# Mutating a nanobody against acetyl-CoA carboxylase biotin carboxyl carrier protein

The target is the acetyl-CoA carboxylase biotin carboxyl carrier protein from Hyphomicrobiales.

Target sequence: PCLSRPGRRSRGDGPRSRPGPGAAPERGKTHPGAVPSPMVGTAYLRPSPEAKAFVEVGSRVEVGDKLLLIEAMKTFNEIVAPRAGTVAAIFVEDGQPVEYGEALIVIE

Starting nanobody, numbered sequentially along the chain: DVQLQESGGGLVQAGGSLRLSCAASGSVSRFLAMGWWRQAPGKEREFVARIYSSGYIKLADSVKGRFTISIDSAENTLALQMNRLKPEDTAVYYCFAFDGRDYWGQGTQVTVSS

Structure prediction before any mutation:
């Protein structure tokens, strides 16, 4: 049976049915406020276990404001806001492993 | 493999309302974000509305006050309530979901007549 469902705007893998509109938005443009991890490591949202988190959902941030830390090879790396805005989502928890490019926080 | 299926599109007169739904083949709770984009003939696809797993909602300026986005966990659907529709809202509306990868629905036509 060759009657698989046609893809419409998937990643361009395989054949698709009659094309609809122009290309889907480029990767990263669907939620352009996502702040990706620049490294593999362990995420921490606060400077110490007893401290308040650097940010919470709803926090207003400016460029350069500290968002979280990533520990890699026993070194803590600060992840800062690349743009001003409001923290719309936080996708990681304290102690959570993260990969390169993994979305950490969304600033809208 | 995630499948998104839109429904609820159609023809409506200006000032009217439509409710779009997007059913996902897996649980909607798996997604970090879901939303709606639209594309009018001859134009680039444009953002309409997005809801994050946190509950935070972003709406395009052009639809604020008229459109409402929500997730119905019981029905396992994403919805877009569209009120006070204008001819400028005429477009194909696409459901979008993100879990680290982008997923798109096939689109549903919304036509608003004068």
């Amino acid at each position: 049976p060759c009657l698989s469902r046609p893809g419409r705007r998937s990643r361009g893998d395989g054949p698709r049915s009659r094309p609809g509109p122009g290309a889907a938005p480029e990767r990263g443009k669907t939620h352009p406020g996502a702040v990706p991890s620049p490294m593999v490591g362990t995420a921490y949202l606060r400077p110490s276990p007893e401290a308040k988190a650097f940010v919470e959902v709803g926090s207003r941030v400016e460029v350069g404001d500290k968002l979280l830390l990533i520990e890699a090879m026993k070194t803590f790396n600060e992840i800062v806001a690349p743009r001003a805005g409001t923290v719309a989502a936080i996708f990681v928890e304290d102690g959570q492993p993260v990969e390169y490019g993994e979305a950490l926080i969304v600033i809208e | 493999d995630v499948q998104l299926q839109e429904s609820g599109g159609g023809l409506v007169q200006a000032g009217g309302s439509l409710r779009l739904s997007c059913a996902a083949s897996g649980s909607v709770s798996r997604f970090l974000a879901m939303g709606w984009w639209r594309q009018a003939p001859g134009k680039e696809r444009e953002f309409v509305a997005r809801i994050y797993s946190s509950g935070y909602i972003k709406l395009a300026d052009s639809v604020k006050g008229r459109f409402t986005i929500s997730i119905d966990s019981a029905e396992n659907t994403l919805a877009l309530q569209m009120n006070r529709l204008k001819p400028e809202d005429t477009a194909v509306y696409y459901c979008f979901a993100f879990d680290g990868r982008d997923y798109w629905g096939q689109g549903t036509q919304v036509t608003v007549s004068s």

All structures and binding outcomes here are computer predictions, not measurements.

## Step 1: S54N

S54N, in the nanobody's CDR2, lowers predicted affinity. The serine lies against the target's V57 and A89 and hydrogen-bonds to the backbone of A88. Asparagine can also form hydrogen bonds, but its larger amide may not fit this spot, and the variant cannot be placed reliably on the target.

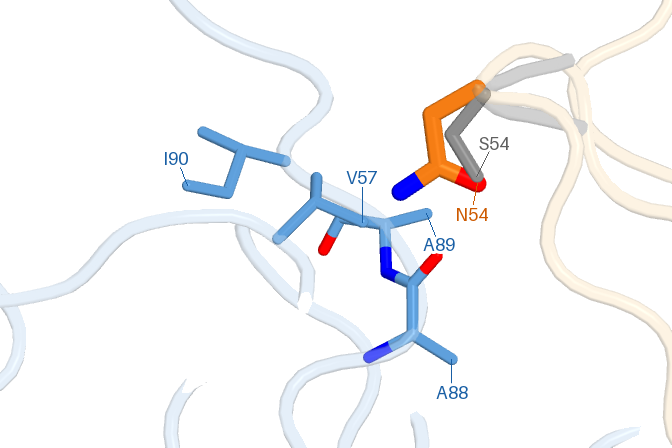
S54N overlaid on the earlier pose near V57, A88, A89 and I90, with the old side chain gray, the new one orange and target residues blue. Only one of the repeated predictions is pictured each time, with dashes for its possible hydrogen bonds; the discussion ignores those that don't recur across predictions.

## Step 2: S54L

With S54L, the modelled interface deteriorates. Leucine might seem a good partner for the target's nonpolar V57 and A89, but it adds bulk and has no hydroxyl to offer the A88 backbone. No dependable binding pose emerges, and the starting design remains the running best.

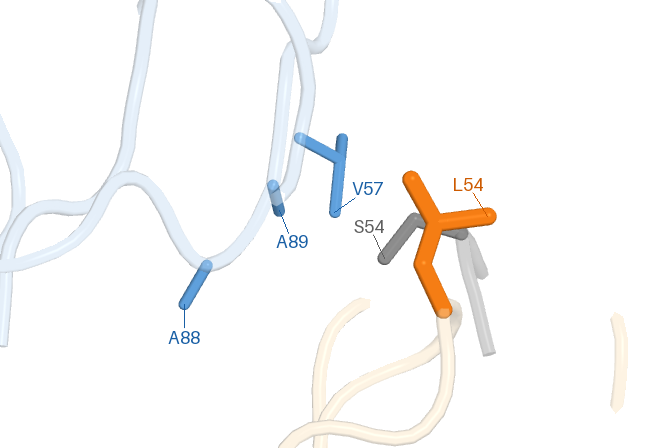
S54L beside target residues V57, A88 and A89.

## Step 3: Y56T

Y56T, also in CDR2, is predicted to impair binding. The tyrosine rests on the target's strand residues T86, A88 and E108. Threonine keeps a hydroxyl but is probably too short to cover that surface, and the pose becomes uncertain.

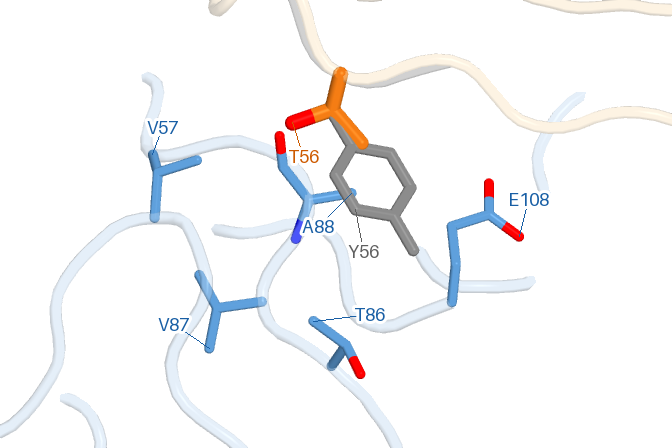
Y56T overlaid on the earlier pose near target residues T86, A88 and E108.

## Step 4: L32M

Predicted affinity is higher with L32M in CDR1. Both leucine and methionine touch the target's loop residue F91, though the nanobody's pose shifts. The unbranched, flexible methionine may settle more comfortably against the aromatic ring, but the contacts alone do not explain the gain. L32M is carried forward in the running best.

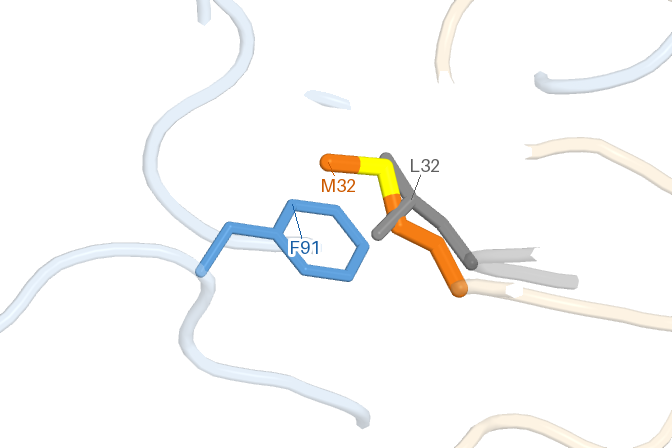
L32M beside target residue F91.

## Step 5: M32Y

M32Y makes the modelled interface deteriorate sharply. Tyrosine could in principle stack on the target's F91, methionine's partner, yet no reliable pose is found. A rigid ring with a polar tip may be hard to accommodate where aliphatic chains fit. M32 stays.

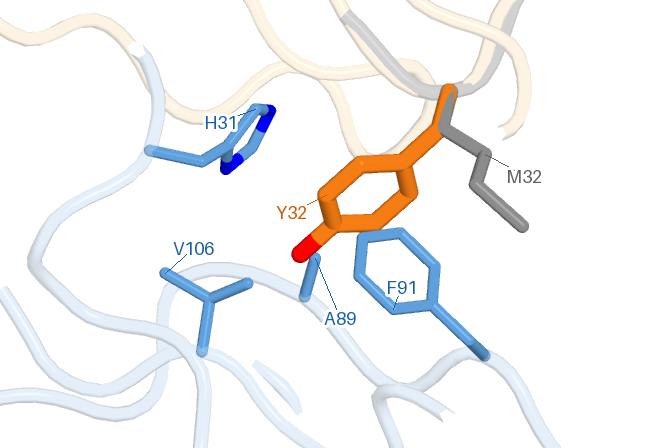
M32Y overlaid on the earlier pose near target residues H31, A89, F91 and V106.

## Step 6: D102I

Predicted affinity is far lower after D102I in CDR3. The aspartate hydrogen-bonds to T30 in a helical stretch of the target. Isoleucine's hydrocarbon side chain cannot replace that bond, which may be why the variant has no well-defined pose.

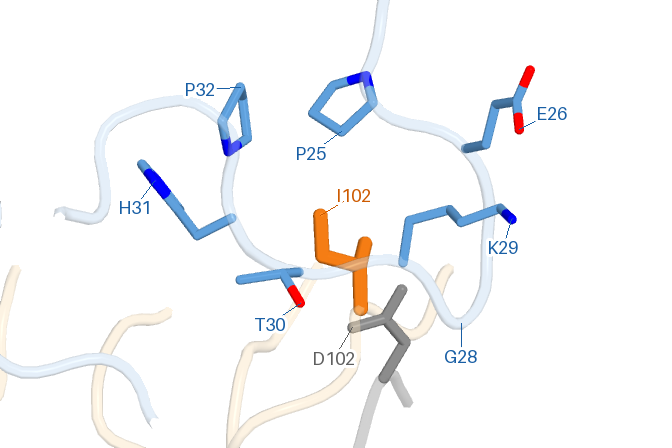
D102I near target residues P25, K29, T30 and H31.

## Step 7: G100A

G100A is predicted to impair binding. This CDR3 glycine only grazes the target's R27, and with alanine the nanobody's placement becomes uncertain. So little contact offers no clear explanation, though a nonpolar methyl group may suit this part of the loop poorly.

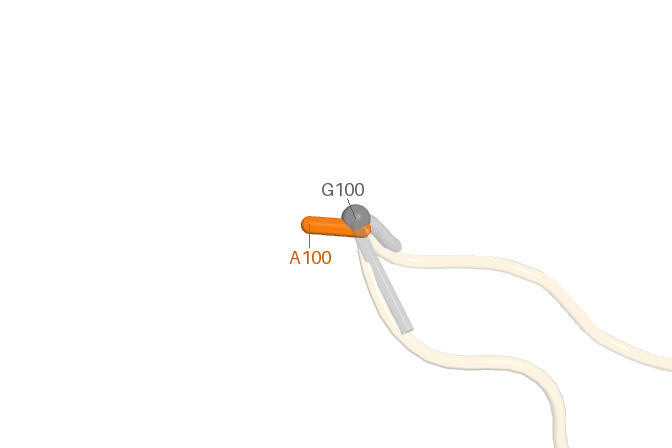
G100A, with no target residue close enough to be drawn.

## Step 8: S54V

The modelled interface deteriorates greatly with S54V. In the running best, the serine touches the target's V57 and still bonds to the A88 backbone. Valine is smaller than leucine, but it is branched close to the main chain and cannot make that bond. It yields no convincing pose.

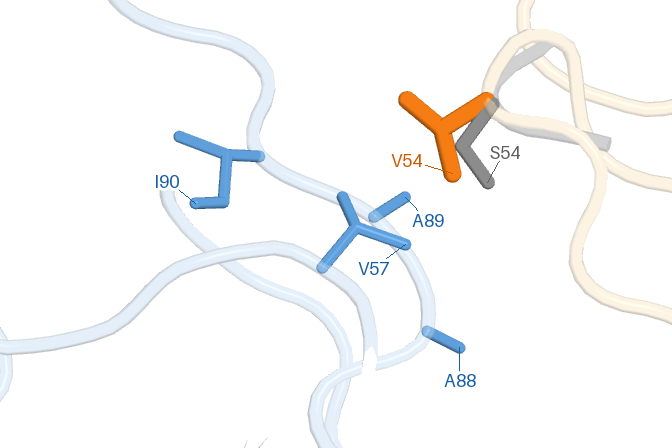
S54V overlaid on the earlier pose near target residues V57, A88, A89 and I90.

## Step 9: G100S

G100S is predicted to improve binding. Glycine's marginal contact with the target's R27 disappears, and serine makes no consistent contact of its own. Nearby, however, the nanobody's D102 now nestles against the target's R27 and T30, while framework residue Q39 loses touch with the target's G22.

The benefit therefore looks indirect. Since alanine did not help, the hydroxyl may be what favors a useful CDR3 shape. G100S joins L32M in the running best.

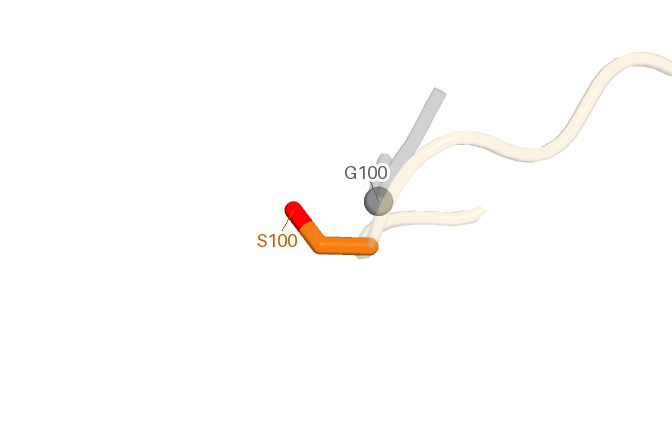
G100S, with no target residue near enough to appear.

## Step 10: S54A

S54A leaves predicted affinity much lower. Alanine is serine without the hydroxyl, so crowding against the target's V57 and A89 is an unlikely cause of the uncertain pose. This points to the hydrogen bond with the A88 backbone. Together with the asparagine, leucine and valine results, it suggests that the site needs a side chain both small and polar.

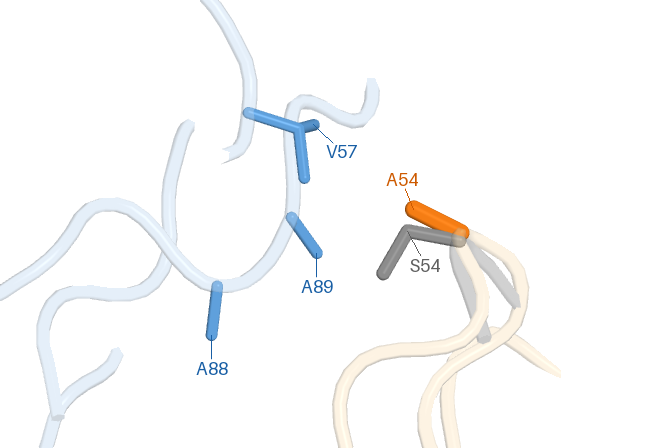
S54A overlaid on the earlier pose near target residues V57, A88 and A89.

## Step 11: D102Q

D102Q is predicted to impair binding severely. The aspartate now lies against the target's R27 and T30 and hydrogen-bonds to T30. Glutamine is polar but longer and neutral, and it gives no trustworthy pose. As isoleucine also fared badly, aspartate's short reach and its negative charge near an arginine may both matter.

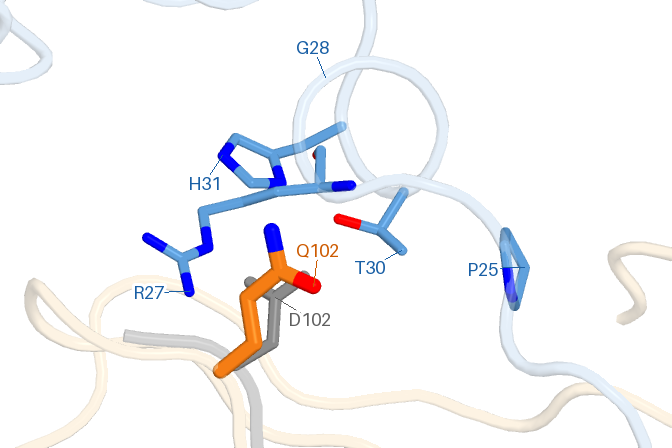
D102Q overlaid on the earlier pose near target residues R27, T30 and H31.

## Step 12: K58E

With K58E in CDR2, predicted affinity is far lower. The lysine rests against the target's E108. Although the two form no salt bridge in the model, reversing the charge would put two acidic groups close together, and their repulsion plausibly explains the loss of a settled pose.

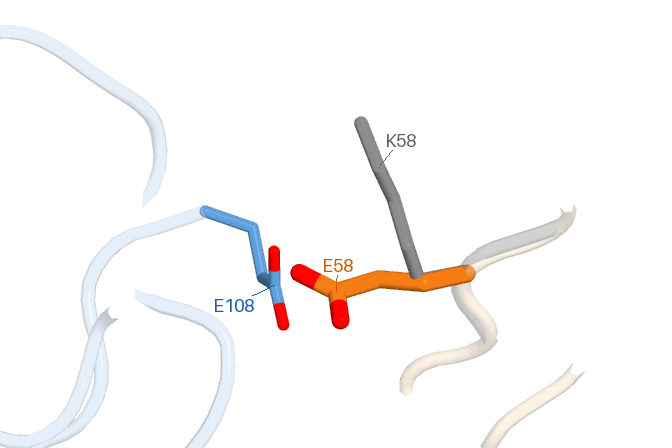
K58E overlaid on the earlier pose beside target residue E108.

## Step 13: F98W

The modelled interface improves with F98W in CDR3. Phenylalanine touches only the target's H31. Tryptophan keeps that contact, adds a hydrogen bond to H31, and extends to A34, F91, A103 and V106.

The larger indole ring seems to fill a mostly hydrophobic patch that phenylalanine left uncovered, and its NH offers a hydrogen-bond donor that phenylalanine lacks. The running best now carries L32M, G100S and F98W.

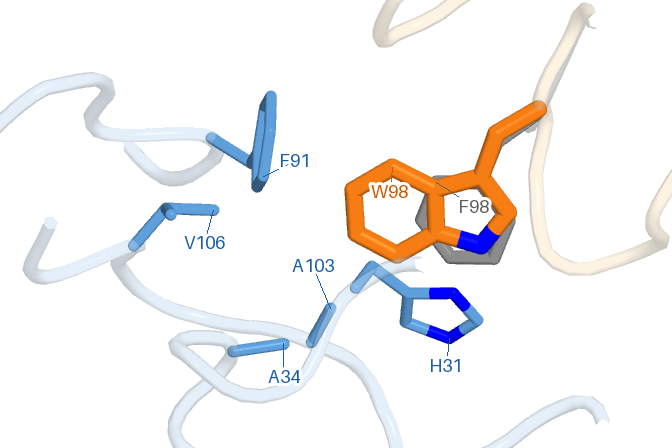
F98W among target residues H31, A34, F91, A103 and V106.

## Step 14: A33V

A33V, in CDR1, greatly lowers predicted affinity. Alanine has no persistent contact with the target, whereas valine reaches its H31, and the pose shifts. The nanobody's R50 and Y52 also gain contact with H31, Y52 through a hydrogen bond.

Meanwhile, framework residue W37 comes away from the target's P25 and T30, and framework R45 from its A24. The added bulk appears to lever the nanobody into a poorer position, so new contacts need not mean a better design. A33 is retained.

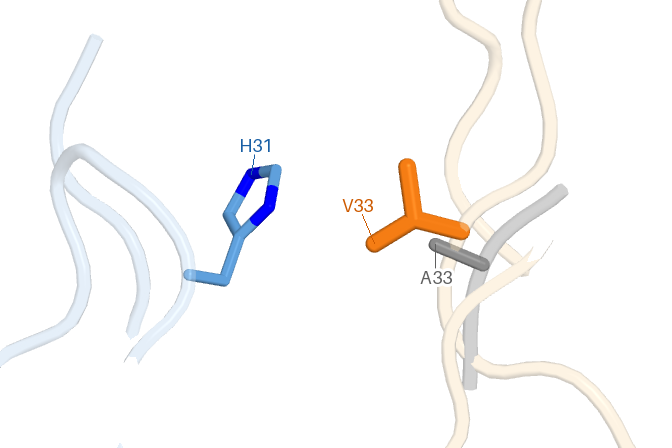
A33V beside target residue H31.

## Step 15: S53H

S53H, in CDR2, is predicted to impair binding. Serine only brushes the target's F91, and histidine makes fuller contact with it. However, the nanobody's D102 no longer sits closely against the target's T30. That loss may outweigh the local gain, and S53 stays.

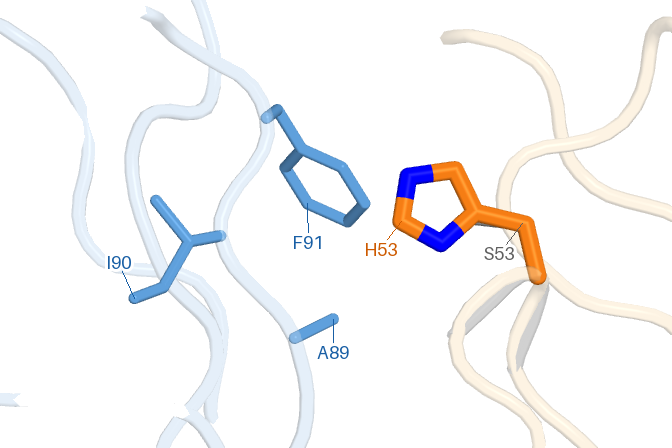
S53H near target residues A89, I90 and F91.

## Step 16: Y52V

Y52V causes a large deterioration in the modelled interface. This CDR2 tyrosine spreads over the target's A88, A89, V106 and E108, and hydrogen-bonds to E108. Valine has neither the broad ring nor the hydroxyl, and the pose becomes unreliable. The step cannot tell us which loss matters more.

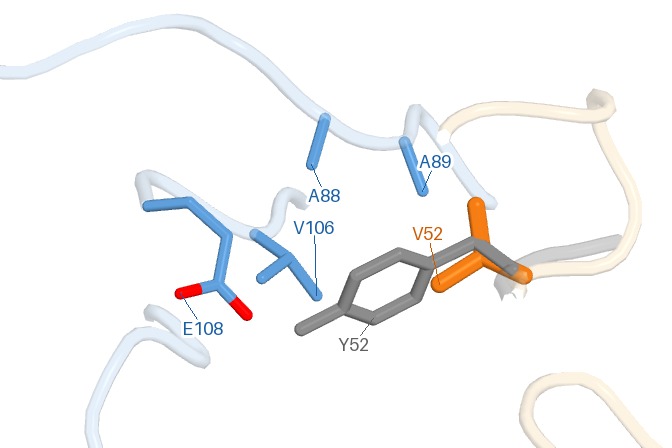
Y52V overlaid on the earlier pose near target residues A88, A89, V106 and E108.

## Step 17: R101K

Predicted affinity is essentially unchanged by R101K in CDR3. Arginine is only at the fringe of the target's R27, and lysine makes no lasting contact. Swapping one positive side chain for another at such a peripheral position seems to matter little. The running best keeps R101.

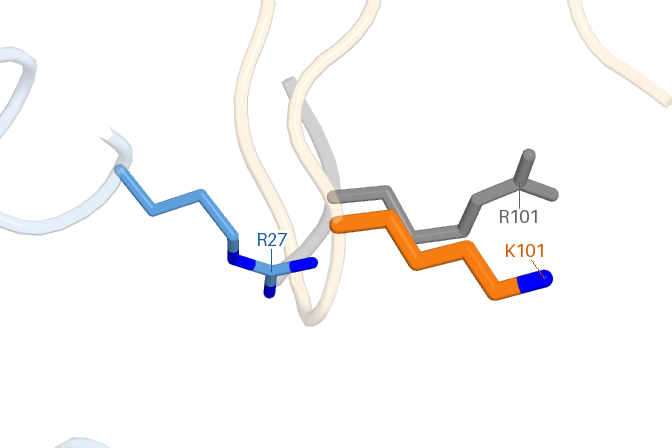
R101K near target residue R27.

## Step 18: Y56L

With Y56L, predicted affinity is much lower. Leucine is larger and more hydrophobic than the threonine tried earlier, yet it too gives no secure pose. The target's T86, A88 and E108 form a partly polar surface that seems to favor tyrosine's flat ring and polar tip.

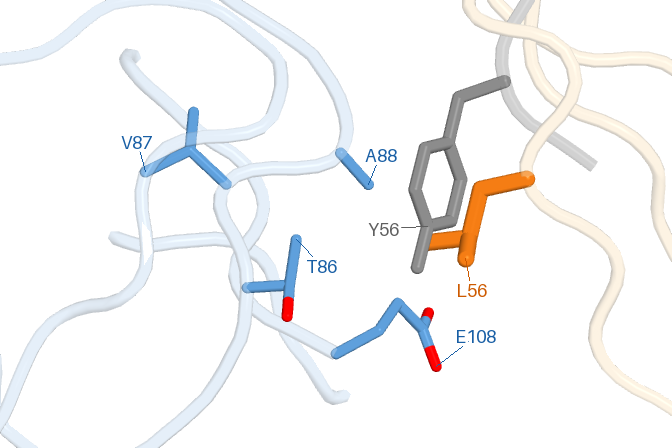
Y56L near target residues T86, V87, A88 and E108.

## The resulting design

The overall best design carries L32M, F98W and G100S. Its predicted affinity is far higher than that of the starting nanobody, and its interface is modelled with confidence. In this model, the backbone of the nanobody's S100 also hydrogen-bonds to the target's R27.

Final sequence: DVQLQESGGGLVQAGGSLRLSCAASGSVSRFMAMGWWRQAPGKEREFVARIYSSGYIKLADSVKGRFTISIDSAENTLALQMNRLKPEDTAVYYCFAWDSRDYWGQGTQVTVSS

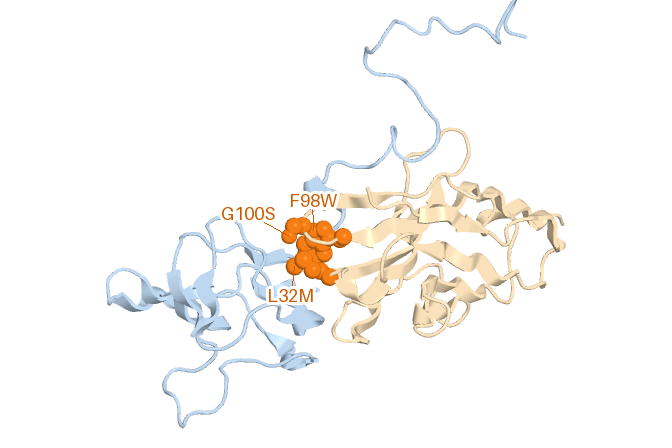
The final complex, with the target pale blue, the nanobody pale orange and the side chains that differ from the start shown as orange spheres.

## What this target wants from a binder

On the target's strands around A88 and E108, the predictions favor keeping the nanobody's CDR2 as it is. That means tyrosines at 52 and 56 for broad coverage, a small hydroxyl-bearing serine at 54 for the A88 backbone, and lysine rather than an acidic residue at 58. The nanobody's R50 adds a salt bridge to the target's E108 and a hydrogen bond to its T30 backbone, though it was never mutated.

Around the target's H31, F91 and V106, the predictions favor a large, hydrogen-bonding tryptophan at nanobody position 98, with a flexible methionine at 32 against F91. Near the target's R27 and T30, they favor aspartate at 102 and serine at 100, while 101 accepts arginine or lysine. The nanobody's W37, R45, F96 and W104, also untested, cover the target's A24, P25 and T30 between them.

The changes to avoid, by these predictions, are replacing the CDR2 tyrosines with smaller side chains, giving up S54 or D102, putting negative charge beside the target's E108, and placing tyrosine at 32 or alanine at 100. Extra bulk at 33 or 53 is also disfavored, since it gains contact locally while loosening the modelled interface elsewhere.